# A minibinder on the strands of a GRAM domain protein

The starting design was a helical minibinder of 67 residues, and its modelled complex left it unclear how it sat on its target, a GRAM domain-containing protein from Bacillales. All structures here, and all verdicts on whether a mutation helped, hurt or left binding alone, came from computation rather than measurement.

Target sequence: MTWLAAQPYYKVQREVSGLEQKTVVHDRTMYLYPDKIATERRQFPIGDVFDMSYRKMGGEGGMLYFHTKQGVYSYMVKDDPRNFIGAFKELVAGK

Starting design: SDEEISFQVGLEAYQELEGEGRLRGLSFDEKYRVFARRTRRRLRRAGVSPKEFDAFAREMLRALLND

Each trial mutated the best design so far, called the baseline, and was compared with it. Target residues are labelled as such, and all others belong to the binder.

## The third helix

Trial 1 combined Glu59Asp and Leu64Ile in the third helix and left predicted binding about the same, so the starting design remained the baseline. Both mutations were conservative, shortening an acid and reshaping a hydrophobic side chain. Neither design could be placed reliably enough to compare contacts.

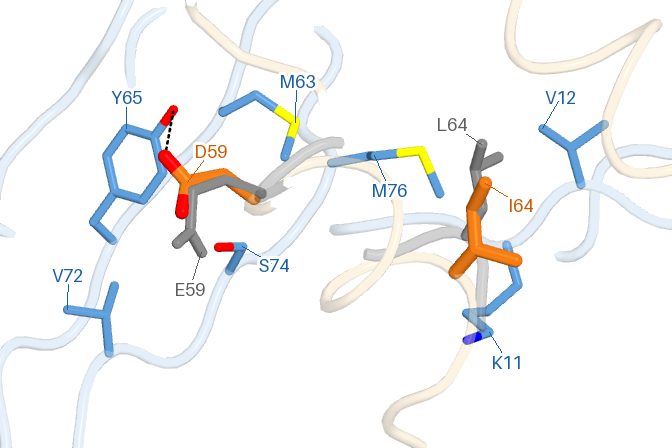
Glu59Asp and Leu64Ile with target Lys11, Tyr65, Val72 and Met76, showing old side chains in gray, new ones in orange and target residues in blue. In every panel, a dashed line is a polar contact in that particular model; the text counts only contacts that most of the models share.

In trial 2, Glu59Phe was predicted to improve binding. The binder now took up a defined position, with Phe59 resting against target Tyr65 and Val72 and its backbone hydrogen bonded to target Ser74. An aromatic ring probably suited this largely nonpolar patch better than a carboxylate, which is costly to remove from water. Phe59 was carried forward.

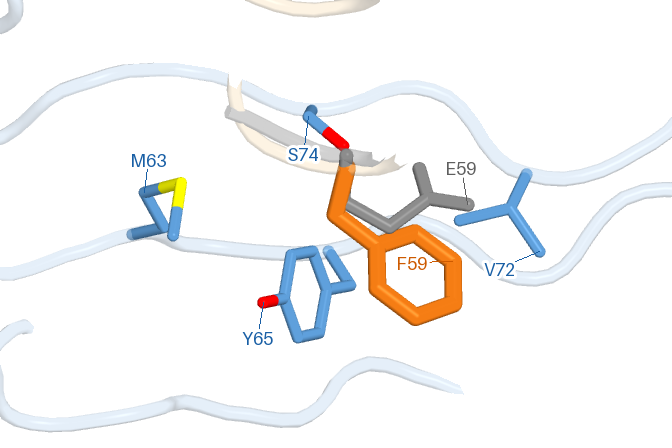
Glu59Phe with target Met63, Tyr65, Val72 and Ser74.

Arg62Pro, in trial 3, underperformed in silico. Arg62 had only grazed target Val72 and Ser74, yet the variant lost its defined position. Proline lacks the backbone hydrogen that a helix needs, so distortion of the third helix was a likelier cause than lost contacts.

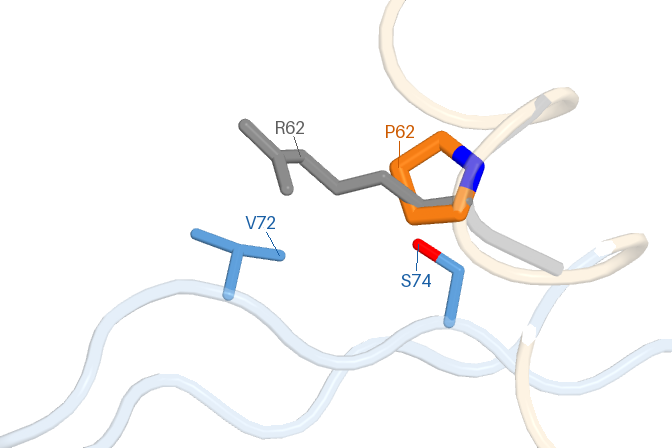
Arg62Pro beside target Val72 and Ser74.

## The helices and the C-terminal tail

Trial 4 paired Gln15His with Leu64Gln and was predicted to impair binding severely. Gln15, in the first helix, had touched and hydrogen bonded to target Thr23. Leu64 had lain against target Met76, with its backbone bonded to target Lys11. A polar amide beside methionine may have been a poor match, but the variant's placement was uncertain and either mutation could have been responsible.

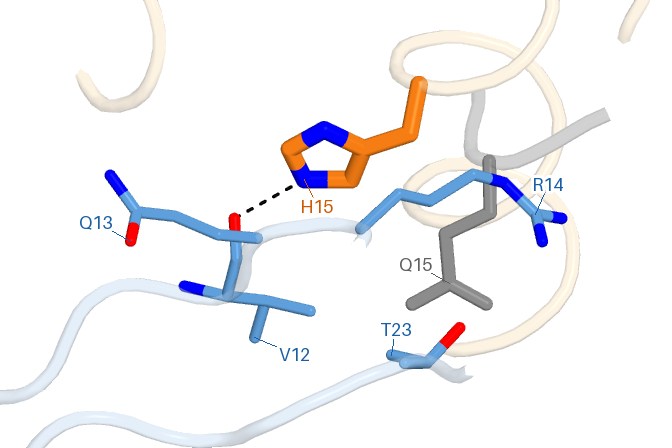
Gln15His with target Val12, Gln13, Arg14 and Thr23.

With Asn66Lys, trial 5 underperformed by a wide margin in silico. Asn66, in the loop that ends the binder, had made hydrogen bonds to target Tyr75 and the backbone of target Ser74, while its own backbone bonded to target Lys11. The variant had no reliable placement. Lysine probably fitted this polar site badly, being long and bringing a positive charge near target Lys11.

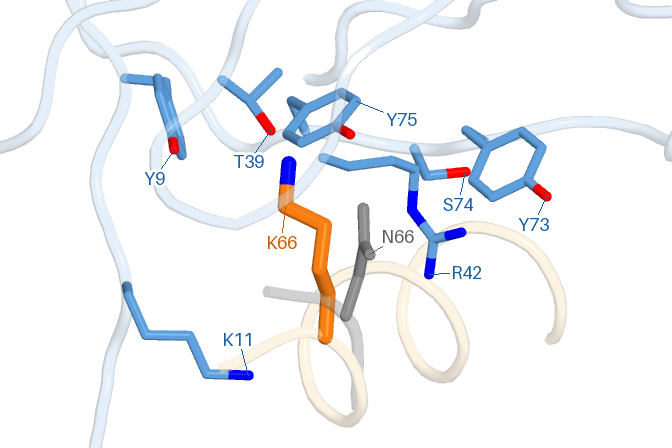
Asn66Lys, overlaid on the earlier design's pose, with target Lys11, Arg42, Ser74 and Tyr75.

Trial 6 introduced Gly19Arg, Arg22Lys and Phe59Pro, which together were predicted to impair binding. Gly19, in the first helix, had just brushed target Arg14 and Gln21, and loop residue Arg22 had no lasting contact. The binder's position became uncertain again. Proline was the natural suspect, since it removed the ring from target Tyr65 and Val72 and could bend the helix, but it was not tested alone.

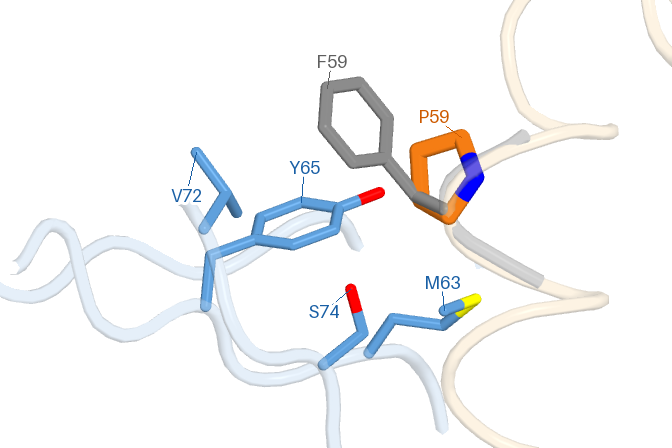
Phe59Pro with target Met63, Tyr65, Val72 and Ser74.

Phe59Leu and Asp67Gln underperformed in silico in trial 7. The terminal Asp67 had nestled against target Tyr9, Arg41 and Tyr75, with hydrogen bonds that included target Tyr9 and Thr39. Glutamine removed a negative charge near target arginines, while leucine offered less surface than phenylalanine. Either loss might explain why the variant could not be placed with confidence.

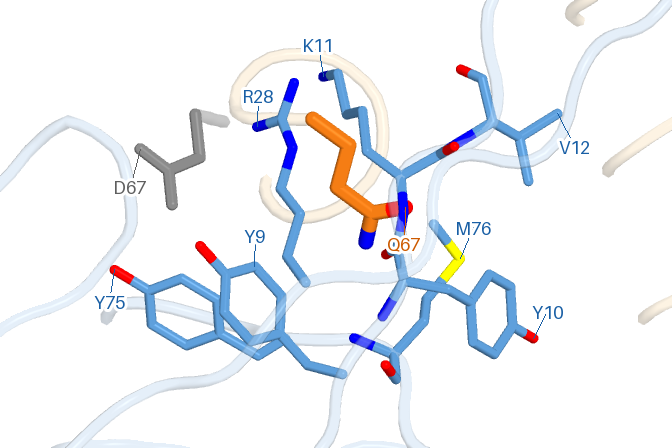
Asp67Gln, overlaid on the earlier design's pose, with target Tyr9, Lys11, Arg28 and Tyr75.

Trial 8, Asn66Gln, outperformed the baseline in silico and was kept. Gln66 preserved the bonds to target Lys11 and Ser74, gave up the one to target Tyr75, and leaned against target Tyr73 and Ser74. The backbone of Ala63 also gained a bond to target Lys11. In this setting, the longer amide's extra packing may have outweighed the lost bond.

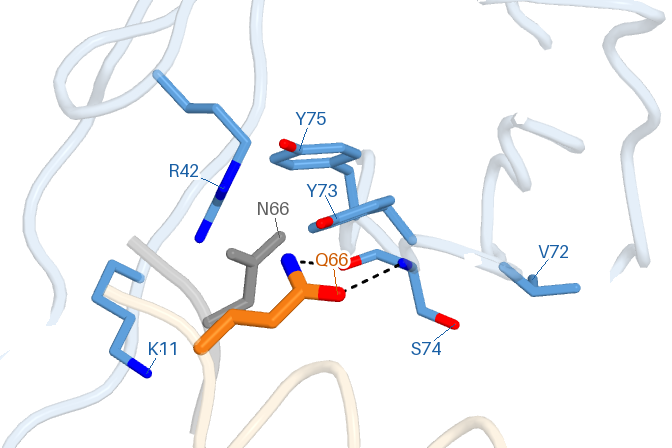
Asn66Gln with target Lys11, Tyr73, Ser74 and Tyr75.

## Around target Arg55 and Arg14

Ala55Thr and Met60Leu, both in the third helix, were predicted to improve binding in trial 9. Ala55 had scarcely reached target Arg55, whereas threonine, with its hydroxyl group, formed a hydrogen bond to it. Leu60 lay against target Met63 as methionine had. Elsewhere, Phe7 met target Met63 and Gln15 bonded to target Thr23, while Leu11 slipped off target Val12. Both mutations entered the baseline, their separate contributions unknown.

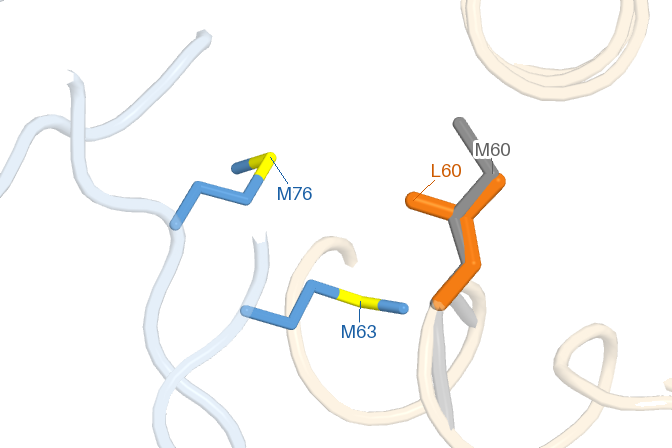
Met60Leu with target Met63 and Met76.

Trial 10 brought Gln15Leu, Glu16Asp and Arg62His, and the trio outperformed the baseline in silico. Leu15 traded the polar contact with target Thr23 for packing along target Val12, Gln13 and Arg14. Asp16 formed a salt bridge with target Arg14, where Glu16 had lacked a steady partner, and His62 settled against target Tyr73.

Target Arg14 also gained a salt bridge from Glu12 and a hydrogen bond to its backbone from Glu18, although Phe7 and Ala63 lost some contacts. Surrounding that arginine with acids and a nonpolar neighbor plausibly helped, but no single mutation could be credited. All three were carried forward.

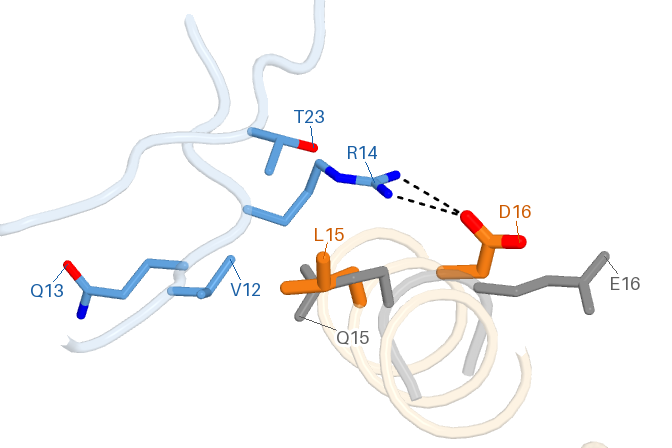
Gln15Leu and Glu16Asp with target Val12, Gln13, Arg14 and Thr23.

## Along the first helix

For Leu11Val, Glu12Pro and Leu15Ala, in trial 11, the prediction was sharply impaired binding. In the baseline, both leucines touched target Val12 and Glu12 paired with target Arg14. The mutations shrank two hydrophobic side chains, removed a charge and put proline into a helix. Any of these could have cost the binder its defined position.

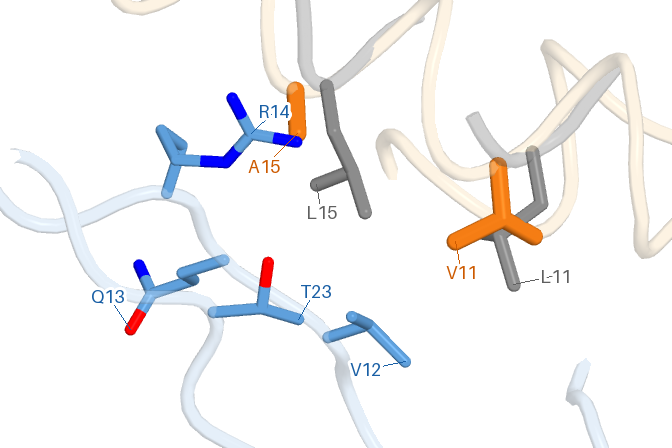
Leu15Ala and Leu11Val, overlaid on the earlier design's pose, with target Val12, Gln13 and Arg14.

Trial 12 combined Phe7Ile with Glu18Lys and underperformed badly in silico. Phe7 had spanned target Met57 and Met76, but isoleucine reached only the former. Lys18 lost the bond to the backbone of target Arg14 and may have been repelled by that residue's charge. Glu3 picked up contacts with target Gly58, but the salt bridge from Glu52 to target Arg55 disappeared, as did a bond from the Gly19 backbone to target Gln21.

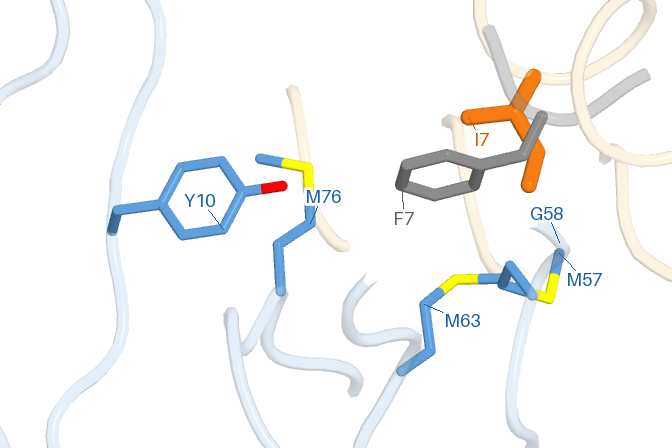
Phe7Ile with target Met57, Gly58, Met63 and Met76.

## The target's tyrosines and its Val12 strand

Phe59Asp, His62Ala and Gln66Asn were together predicted to impair binding in trial 13. Asp59 hydrogen bonded to target Tyr65 and touched target Met63 but left target Val72, and Ala62 no longer reached target Tyr73. Asn66 added a hydrogen bond to target Tyr75. The loss of two rings may have outweighed the new polar contacts.

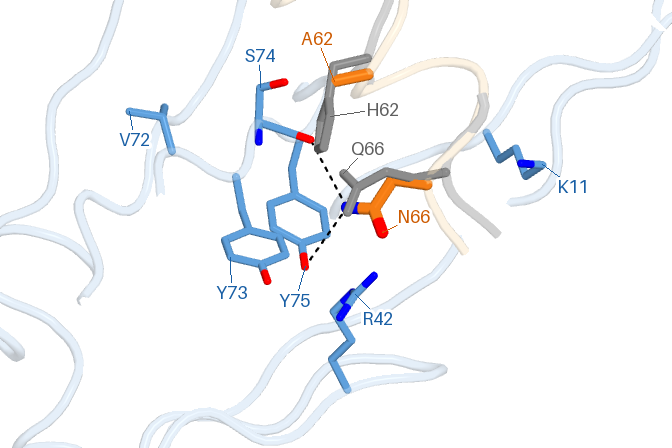
Gln66Asn and His62Ala with target Lys11, Tyr73, Ser74 and Tyr75.

In trial 14, the variant carrying Leu15Asp, Leu64Ile and Asp67Ala greatly underperformed in silico. It put a charge where leucine had covered target Val12, reshaped the side chain next to target Met76, and removed the acid beside target Arg41. With no dependable model of the complex, the contacts could not show which mattered most.

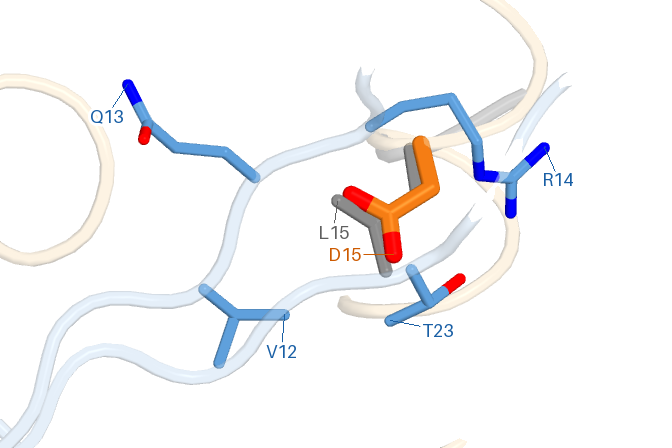
Leu15Asp, overlaid on the earlier design's pose, with target Val12, Gln13 and Arg14.

Trial 15, Glu3Leu with Leu15Trp, was predicted to impair binding heavily. Leu3, early in the first helix, still touched target Met57 but could not keep the salt bridge to target Arg55. Trp15 lay across target Val12, Arg14 and Thr23, while Glu12 and Glu18 lost their links to target Arg14. Disturbing the contacts at both arginines probably contributed.

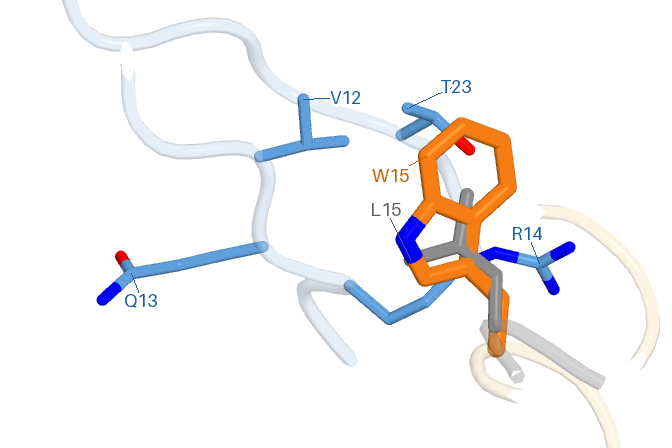
Leu15Trp with target Val12, Gln13, Arg14 and Thr23.

Gln66Asn alone, in trial 16, outperformed the baseline in silico and was retained. Asparagine kept glutamine's contacts and added the hydrogen bond to target Tyr75. Ala63 gained contacts with target Lys11 and Tyr75, and Asp67 bonded to target Tyr9. This reversed trial 8, suggesting that the preferred amide length depended on the surroundings, perhaps because His62 now covered target Tyr73. It also pointed to Phe59Asp, His62Ala or both as the problem in trial 13.

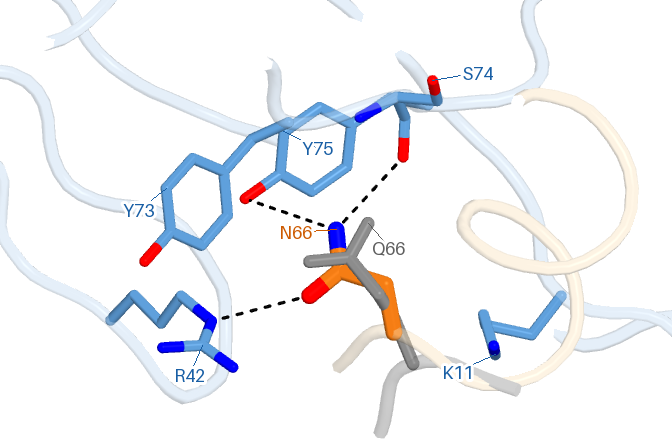
Gln66Asn with target Lys11, Tyr73, Ser74 and Tyr75.

Trial 17 tested Leu15Trp by itself, and it underperformed severely in silico. Tryptophan touched the same three target residues as leucine, but Glu18 again lost its bond to the backbone of target Arg14. Leu60 also parted from target Met63, and Ala63 from target Tyr75. The bulky ring may have shifted how both helices sat.

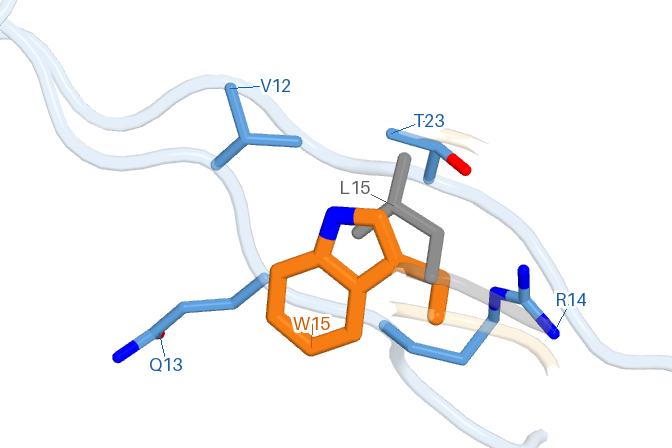
Leu15Trp beside target Val12, Gln13, Arg14 and Thr23.

## The target's methionine patch

A large impairment of binding was predicted for Phe56Asn in trial 18. Phe56, in the third helix, had rested against target Arg55, Met57 and Met63. Asparagine lost the last of these and hydrogen bonded to target Arg55, which in turn lost its links to Glu3 and Thr55. A small polar group probably could not replace a ring against methionines, and it may have competed for the arginine.

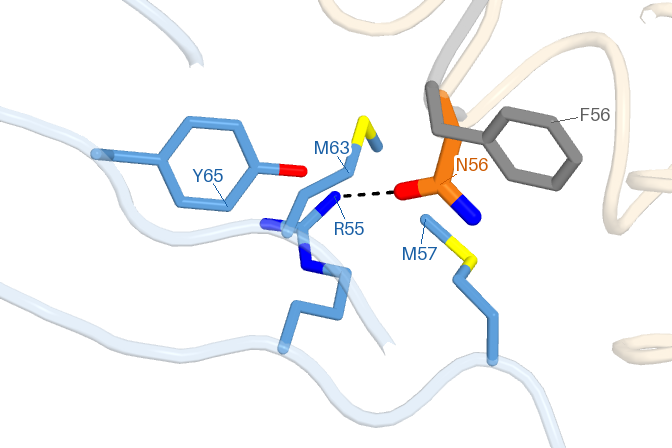
Phe56Asn with target Arg55, Met57, Met63 and Tyr65.

## The whole interface

The best design came from trial 16 and far outperformed the start in silico, with a confidently modelled interface. It carried Gln15Leu, Glu16Asp, Ala55Thr, Glu59Phe, Met60Leu and Arg62His.

Final design: SDEEISFQVGLEAYLDLEGEGRLRGLSFDEKYRVFARRTRRRLRRAGVSPKEFDTFARFLLHALLND

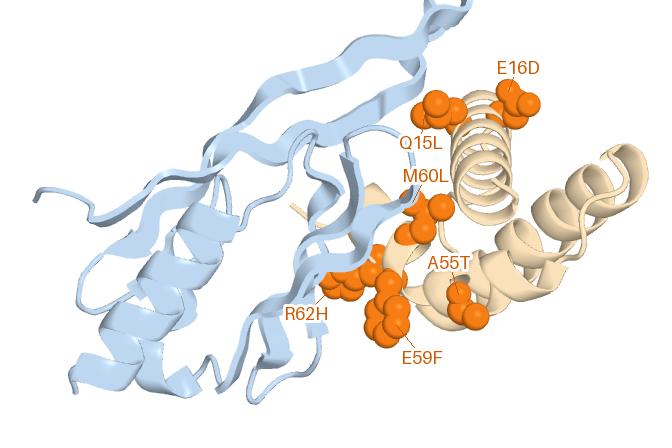
The final complex, with the target in pale blue, the binder in pale orange and side chains that differ from the start as orange spheres.

The predictions favored a binder that laid nonpolar side chains across the target's strands. The clearest cases were aromatic: Phe59 against target Tyr65 and Val72, and Phe56 against target Met57 and Met63. Phe7, Leu60 and Leu64 also met target methionines, His62 covered target Tyr73, and Leu11 and Leu15 supplied medium-sized hydrophobic groups at target Val12.

Around this core, the predictions favored acidic or polar partners for the target's arginines, though that evidence came from combined mutations. Glu12, Asp16 and Glu18 gathered at target Arg14, while Glu3, Glu52 and Thr55 engaged target Arg55 and Asp67 met target Arg28 and Arg41. Position 66 did best with a neutral amide, which in the final setting was asparagine.

The changes to avoid, by the same predictions, were proline within the contacting helices, tryptophan at position 15, lysine at 66 and small polar or acidic replacements for the rings at 56 and 59. More tentatively, they also argued against removing or reversing the negative charges that faced the target's arginines.